# Fitting an antibody to an ASCH domain-containing protein

How can antibody loops grip a mostly helical surface that mixes aromatic rings with small side chains and acidic groups? This site on an ASCH domain-containing protein from Lactobacillaceae poses the problem of covering nonpolar atoms while leaving polar groups with partners or water. All structures and binding changes here are computed rather than measured, reflecting how a model judges each variant's interface.

Target sequence: MRMGLAHDQFLLVKQGSKTIEIRLNDEKRQQLKVGDTIVFEDTTTAQTQRRTVSALEKFTSFAELYHKYRGPQVGSAPTDSETKMVADTYQLYTVWQEASFGVLAIHLQPAF

Starting antibody Fv: VH: QVQLQESGPGLVKPSETLSLTCTVSGFSVSLYLYHWVRQAPGKGLEWLGVIFVGINPSYNTPFTSRLTISVDTSKNQFSLKLSSVTAADTAVYYCARARGSYFDHWGQGTLVTVSS VL: EIVLTQSPDFQSVTPKEKVTITCRASQSVSNTLHWYQQKPDQSPKLLIKHASTLESGIPSRFSGSGSGTDFTLTINSLEAEDAATYYCQQVYQEPVTFGQGTKLEIK

Predicted structure:
């Protein structure tokens, strides 16, 4: 599956500090299975990298996801509060998209 | 345990501003979505709006010109102001916490009467 | 705006009967439909979330089904304490809307 990443998030996955990608559990993401390969594309540079899905974890809300996973794993600063991470995410997704689809934590490992 | 309690004047004169506060206890106001809902006597439920701290509120269309929802994190409260009220605004006003889309906790409700 | 139409508006029921309440959405809401119970002079109480998931602490005689536009709340063996008004709610798109309510009374 091919997925876009903002440049800063693409670099964090490449460096290995970001191991969890967060998306709406929309129709496209509902196709994912553990063991699948994701091809991430940097939306700025068009460079790509591959990761293997190691786990898929559903949440009712972004708040519940960020309560469980610390900032570095999800590509946020260590000093970011749970409230800040949720608020930043609502700049990307509406509360209605969250309500309609729910939230997916995509756990990543290196591709084989 | 999460508890929500509405407070404010029970009587408001026509053309004035209705002002209510929801006090949240047992949980931070900063961590979930909070809603206002009202119910006119003998009628159904009407959604007014939703807030999350740091995000502009969303309001039901008929209220966009008259309604303001705000958060005071230092007091663990969120508030509603409805301007230019008429008798049609007489209702029980509820605050509610949402867990994503469903409302898992509601306040007791407070009746506000708009009367001369 | 998504309109939710409940049926019936009112029903007088005998204890132990099976009761069915329907909610029809004017357009698809997927499974983002919730059911609430409101007893006289009380605030609403969540019964069913996401069309069919029973909220913790709610008796198993309550169940929900449906997806898209047609939803059903079922009470398999009505108890006297179930006399209340029932509302469906969608949160699929803004604005949040409720059905007009279904009032159940005991005969």
């Amino acid at each position: 599956m091919r997925m876009g990443l903002a440049h800063d998030q693409f670099l964090l996955v490449k460096q290995g500090s970001k191991t969890i990608e967060i998306r709406l559990n929309d129709e496209k993401r509902q196709q994912l299975k553990v063991g699948d390969t994701i091809v991430f594309e940097d939306t700025t540079t068009a460079q790509t990298q591959r990761r293997t899905v190691s786990a898929l974890e559903k949440f009712t809300s972004f708040a519940e996801l960020y309560h469980k996973y610390r900032g570095p794993q999800v590509g946020s600063a260590p000093t970011d509060s749970e409230t800040k991470m949720v608020a930043d995410t609502y700049q990307l997704y509406t509360v209605w998209q969250e309500a309609s689809f729910g939230v997916l934590a995509i756990h990543l490992q290196p591709a084989f | 345990q999460v508890q929500l309690q509405e407070s404010g004047p029970g009587l408001v004169k026509p053309s004035e501003t209705l002002s209510l506060t929801c006090t949240v206890s047992g949980f931070s106001v900063s961590l979930y979505l909070y809603h206002w809902v009202r119910q006119a006597p003998g009628k159904g439920l009407e959604w007014l709006g939703v807030i999350f701290v740091g995000i502009n509120p969303s309001y039901n269309t008929p209220f966009t010109s008259r309604l303001t929802i705000s958060v005071d994190t230092s007091k663990n409260q969120f508030s509603l102001k409805l301007s230019s009220v008429t008798a049609a605004d007489t209702a029980v006003y509820y605050c509610a916490r949402a867990r994503g889309s469903y409302f898992d906790h509601w306040g007791q409700g407070t009746l506000v009467t708009v009367s001369s | 705006e998504i309109v939710l139409t409940q049926s019936p508006d009112f029903q007088s029921v005998t204890p132990k009967e099976k009761v069915t309440i329907t909610c029809r959405a004017s357009q698809s809401v997927s499974n983002t439909l919730h059911w609430y119970q409101q007893k006289p002079d009380q605030s609403p109480k969540l019964l069913i979330k996401h069309a069919s998931t029973l909220e913790s602490g709610i008796p198993s005689r309550f169940s929900g089904s449906g997806s898209g536009t047609d939803f059903t709340l079922t009470i398999n063996s009505l108890e006297a304490e179930d006399a209340a008004t029932y509302y469906c709610q969608q949160v699929y798109q803004e604005p949040v809307t409720f059905g007009q309510g279904t009032k159940l009374e005991i005969k």

Numbering is sequential along each chain. Antibody residues are marked VH or VL, and unmarked numbered residues belong to the target. Each variant is built on and compared with the running best, initially the starting design.

## VH S to Y at position 30

Q: This CDR-H1 serine touches T83 and shares a backbone hydrogen bond with it. What does tyrosine do?

A: Predicted affinity is far lower, and serine stays. No reliable pose emerges, perhaps because the ring lacks room.

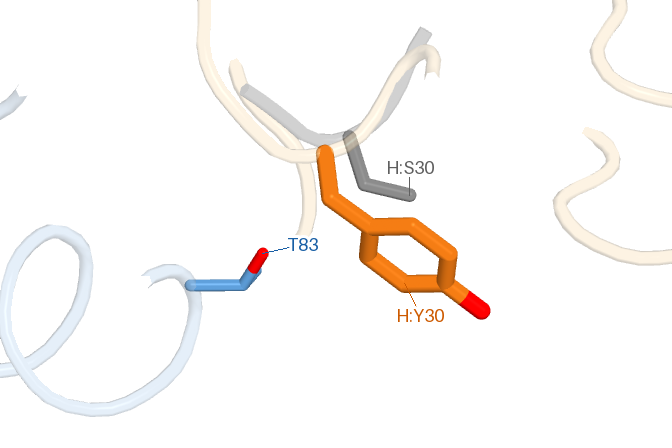
VH S to Y at position 30, with the old side chain gray, the new one orange and target T83 blue. Dashes in these pictures mark polar contacts in a single prediction; the discussion ignores those that don't recur across predictions.

## VL V to I at position 91

Q: Valine in CDR-L3 rests against W96. How does isoleucine compare?

A: It is predicted to weaken binding sharply and is dropped. The model cannot place the antibody confidently, suggesting that even one extra carbon crowds this spot.

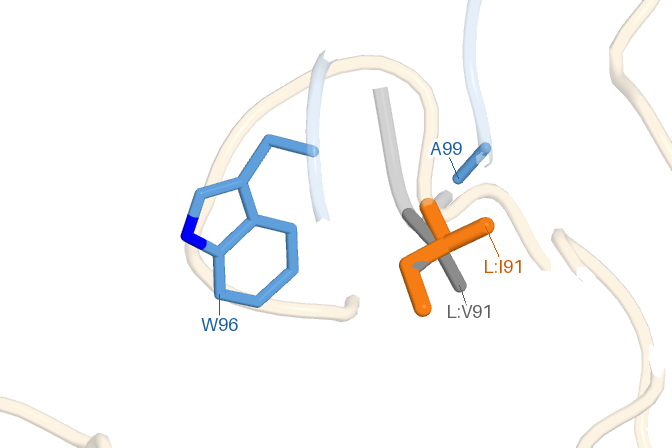
VL V to I at position 91, beside target W96 and A99.

## VH L to I at position 33

Q: This CDR-H1 leucine contacts Y90 and V95. What happens with its isomer?

A: The predicted effect is strongly negative, so leucine remains. The new contacts are uncertain, but branching nearer the backbone may spoil the fit.

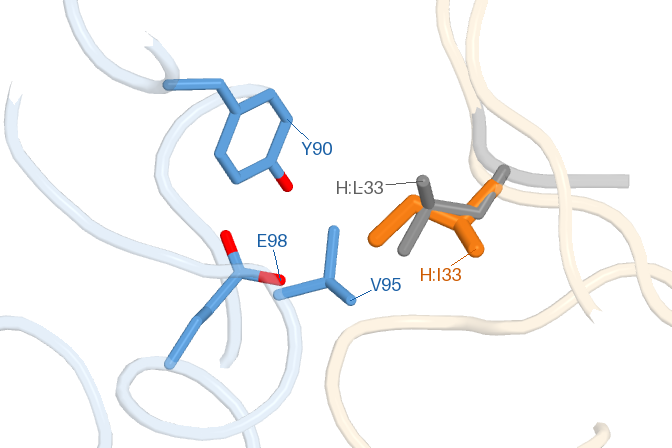
VH L to I at position 33, with target Y90, V95 and E98.

## VH L to K at position 33

Q: What if lysine replaces the same leucine against Y90 and V95?

A: By the model, this variant is far less likely to bind, and it is set aside. It has no dependable pose. Together, the two substitutions suggest that both leucine's shape and its nonpolar character matter.

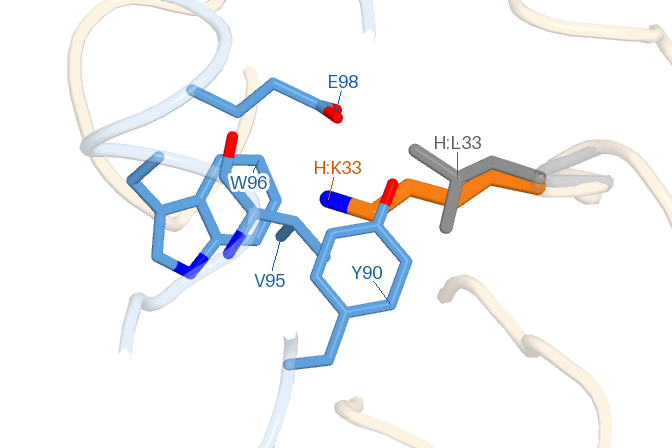
VH L to K at position 33, overlaid on the earlier pose near target Y90, V95, W96 and E98.

## VL Y to F at position 92

Q: This CDR-L3 tyrosine lies against S100, with a backbone hydrogen bond between them. Does removing its hydroxyl matter?

A: Predicted affinity is about the same, and the running best stands. Both interactions persist, so the hydroxyl seems dispensable. Elsewhere, VH I55 loses contact with A87.

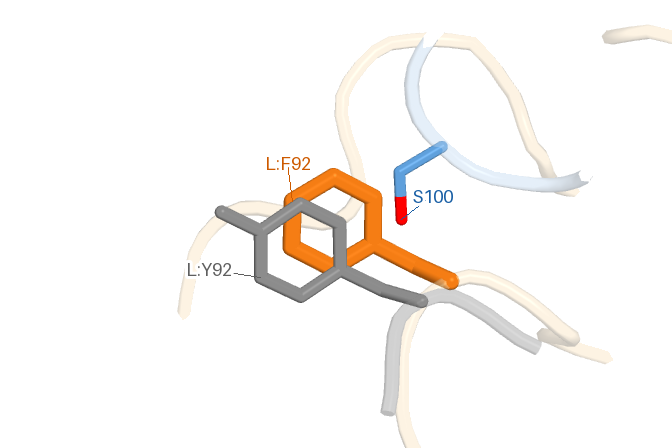
VL Y to F at position 92, beside target S100.

## VL H to L at position 50

Q: Histidine in CDR-L2 only grazes T60. What does leucine change?

A: The predicted effect is roughly neutral, and histidine stays. Leucine finds no consistent target contact, suggesting a peripheral position.

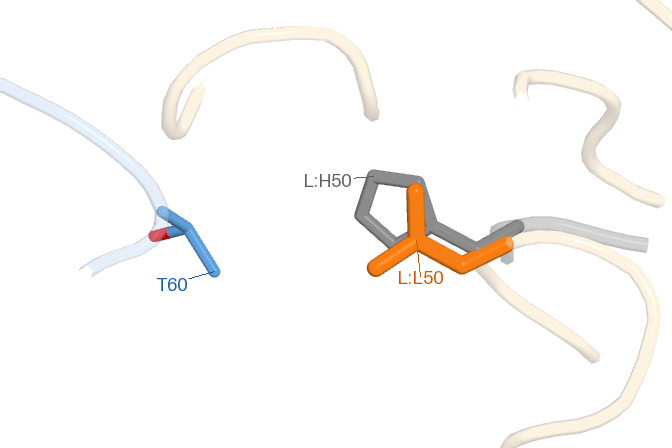
VL H to L at position 50, with target T60.

## VH I to L at position 55

Q: This CDR-H2 isoleucine leans on A87 and Y90. How does leucine fare?

A: Predicted affinity is much lower, and the edit is discarded. With no trustworthy pose, contacts cannot explain why this design responds so strongly.

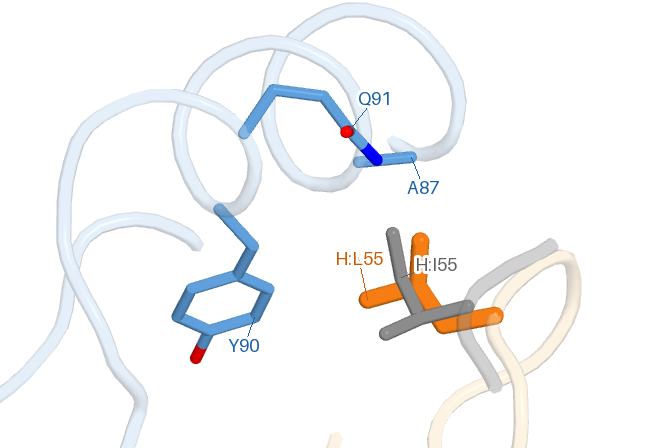
VH I to L at position 55, near target A87, Y90 and Q91.

## VH F to Q at position 52

Q: Phenylalanine in CDR-H2 spans T83, V86, A87 and Y90. What follows a switch to glutamine?

A: Binding is predicted to weaken greatly, so phenylalanine is kept. The arrangement becomes uncertain, probably because a flexible, polar amide cannot cover this patch as a broad ring does.

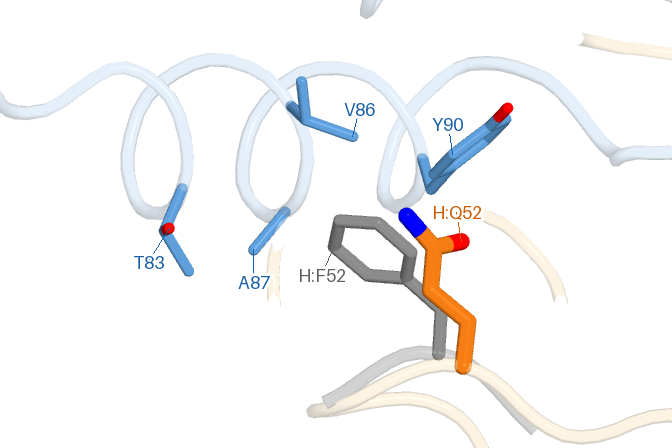
VH F to Q at position 52, facing target T83, V86, A87 and Y90.

## VL E to P at position 94

Q: This CDR-L3 glutamate touches W96 and hydrogen-bonds to it. What is proline's effect?

A: Predicted affinity is higher, and the variant becomes the running best. Proline loses the hydrogen bond but still meets W96, while VH Y32 gains contact with E64 and VH Y102 with T60. Its ring may steady the loop and offer the tryptophan a nonpolar surface.

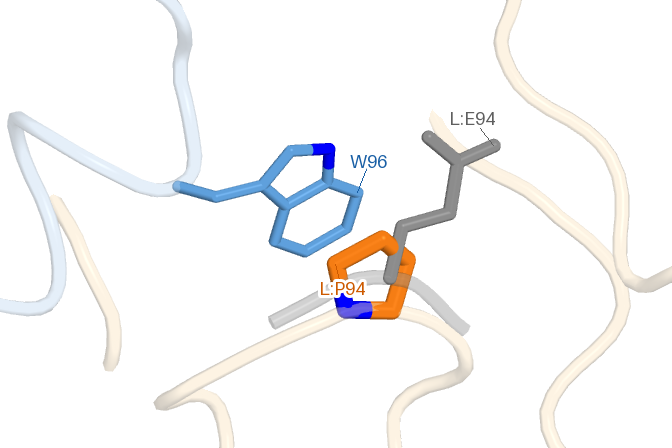
VL E to P at position 94, beside target W96.

## VH S to N at position 101

Q: Serine in CDR-H3 sits against A99. How does asparagine do there?

A: The model finds the variant far less likely to bind, and serine remains. No convincing pose appears, possibly because the larger amide prevents a close approach.

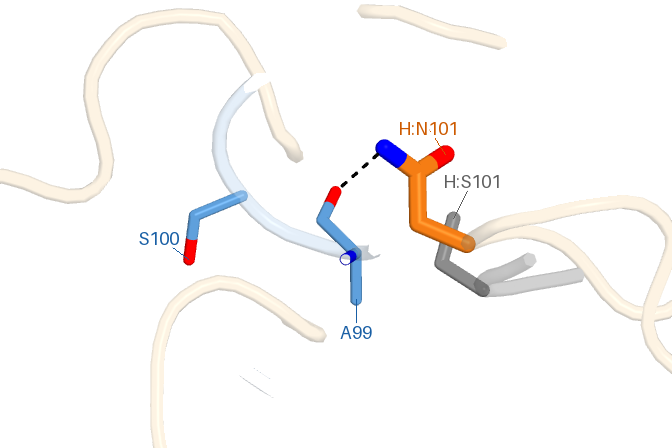
VH S to N at position 101, near target A99 and S100.

## VH L to G at position 31, Y to N at position 32 and I to S at position 55

Q: In the running best, VH L31 contacts E82, VH Y32 meets A63 and E64, and VH I55 touches Y90. What if they become glycine, asparagine and serine?

A: The predicted effect is strongly negative, and none is carried forward. The antibody's placement is unreliable. Lost packing surface is a plausible cause, but no single edit can be blamed.

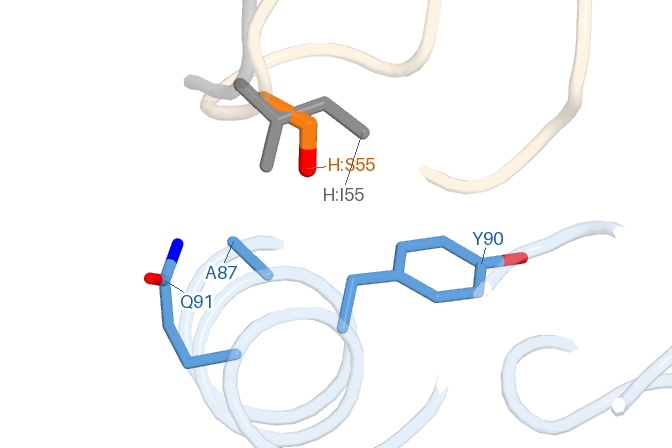
VH I to S at position 55, overlaid on the earlier pose near target A87, Y90 and Q91.

## VL Y to S at position 92

Q: Tyrosine still rests on S100 and keeps the backbone hydrogen bond. What happens without the ring?

A: The edit is predicted to strengthen binding and joins the running best. Serine retains the hydrogen bond without the packing, and VL V91 gains contact with A99. Since phenylalanine changes little, shedding the ring's bulk may be what lets the loop settle.

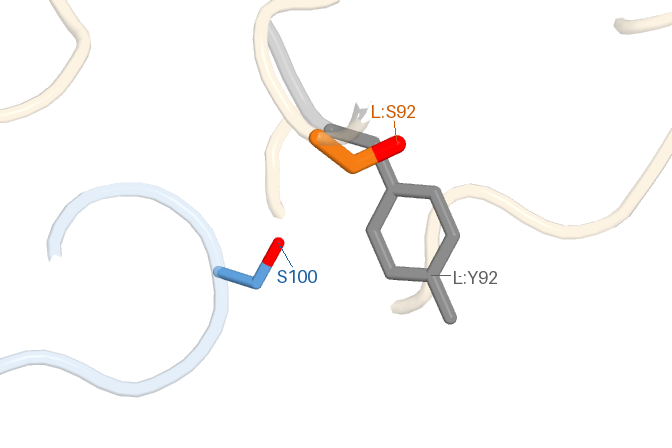
VL Y to S at position 92, beside target S100.

## VL T to F at position 32

Q: This CDR-L1 threonine now only brushes A99 and S100. What does phenylalanine bring?

A: Predicted affinity is far lower, so threonine stays. The model gives no secure pose, and the space may be too narrow for a ring.

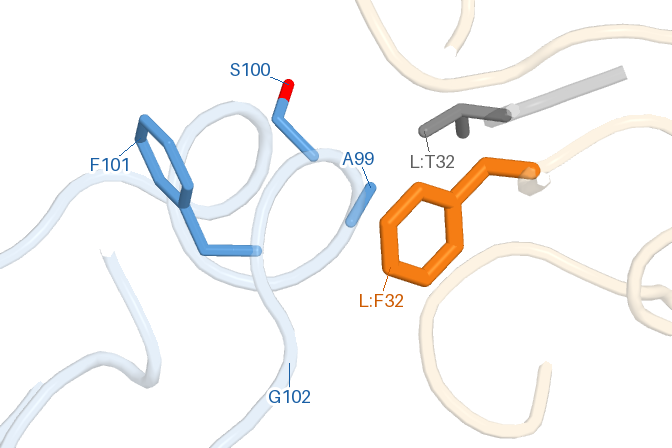
VL T to F at position 32, with target A99, S100, F101 and G102.

## VH I to L at position 55, alongside VL S92 and VL P94

Q: Isoleucine again contacts A87 and Y90. How does leucine fare with the altered VL?

A: Predicted affinity is essentially unchanged, and isoleucine is retained. Leucine contacts Y90 but loses A87. The contrast with its earlier result suggests that tolerance here depends on the rest of the interface.

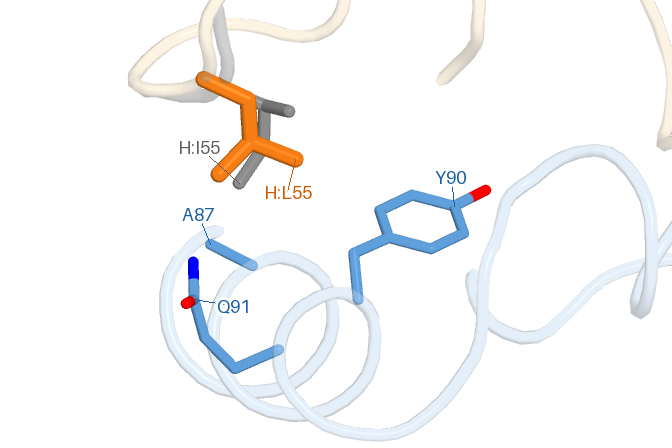
VH I to L at position 55, facing target A87, Y90 and Q91.

## VH V to P at position 53, S to D at position 58 and G to A at position 100

Q: All three residues make faint contacts: VH V53 with T83 and A87, VH S58 with W96, and VH G100 with T60, S61 and E98. What do proline and aspartate in CDR-H2 do together with alanine in CDR-H3?

A: By the model, this variant is more likely to bind, and it becomes the running best. VH P53 still only skims T83 and A87. VH D58 touches and hydrogen-bonds to W96, plausibly through the indole NH, while VH A100 rests against T60 and E98. These contacts or stiffer loops could explain the gain, but no edit is tested alone.

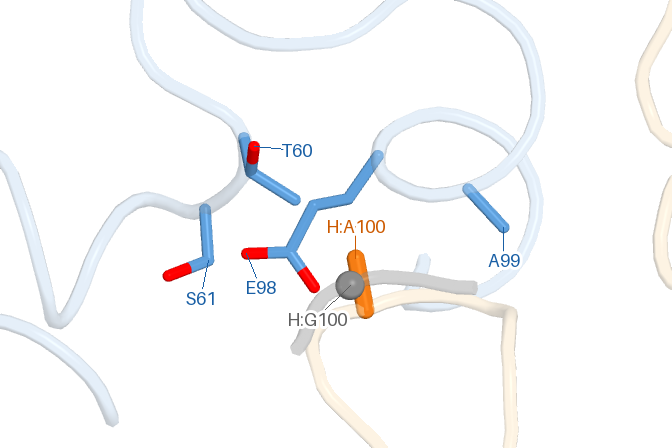
VH G to A at position 100, near target T60, S61, E98 and A99.

## VH V to L at position 50

Q: Valine in CDR-H2 contacts W96. What does the longer leucine do?

A: The predicted effect is about neutral, so valine stays. Leucine also contacts W96, suggesting some spare room on this side of the ring.

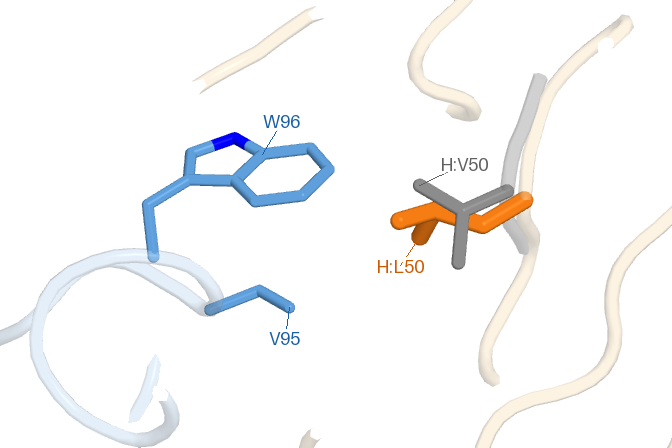
VH V to L at position 50, beside target V95 and W96.

## The overall best design

The best design carries VL S92 and VL P94 with VH P53, VH D58 and VH A100. Its predicted affinity is far higher than the start's, although confidence in its interface is moderate.

Final sequences: VH: QVQLQESGPGLVKPSETLSLTCTVSGFSVSLYLYHWVRQAPGKGLEWLGVIFPGINPDYNTPFTSRLTISVDTSKNQFSLKLSSVTAADTAVYYCARARASYFDHWGQGTLVTVSS VL: EIVLTQSPDFQSVTPKEKVTITCRASQSVSNTLHWYQQKPDQSPKLLIKHASTLESGIPSRFSGSGSGTDFTLTINSLEAEDAATYYCQQVSQPPVTFGQGTKLEIK

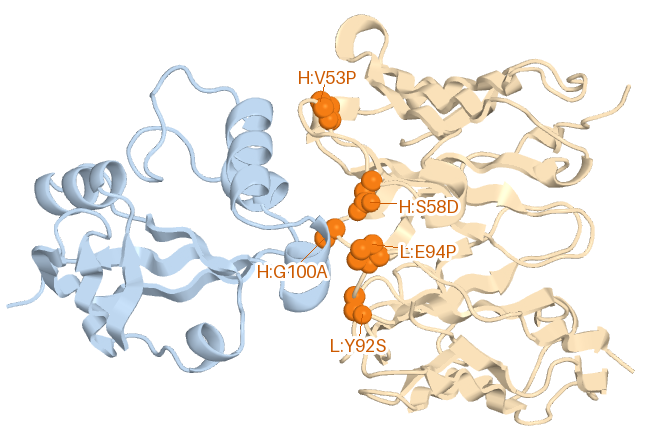
The final complex, with the target pale blue, the antibody pale orange and side chains that differ from the start as orange spheres.

## What this target wants

The predictions favor a mostly nonpolar enclosure for target W96, built from VH W47, VH V50, VL V91, VL P94 and VL V96, with VH D58 as a hydrogen-bond partner. Around target Y90, they favor aromatic VH F52 and aliphatic VH L33 and VH I55. VH R99 supplies a salt bridge to target E64, though no variant tests it.

Small side chains are favored at VH S30 beside target T83, and at VH S101, VL T32 and VL S92 near target A99 and S100. The predictions argue against adding bulk at these positions or at VL V91, and against polar replacements for VH L33 or VH F52. Even swapping leucine and isoleucine can carry a large predicted cost.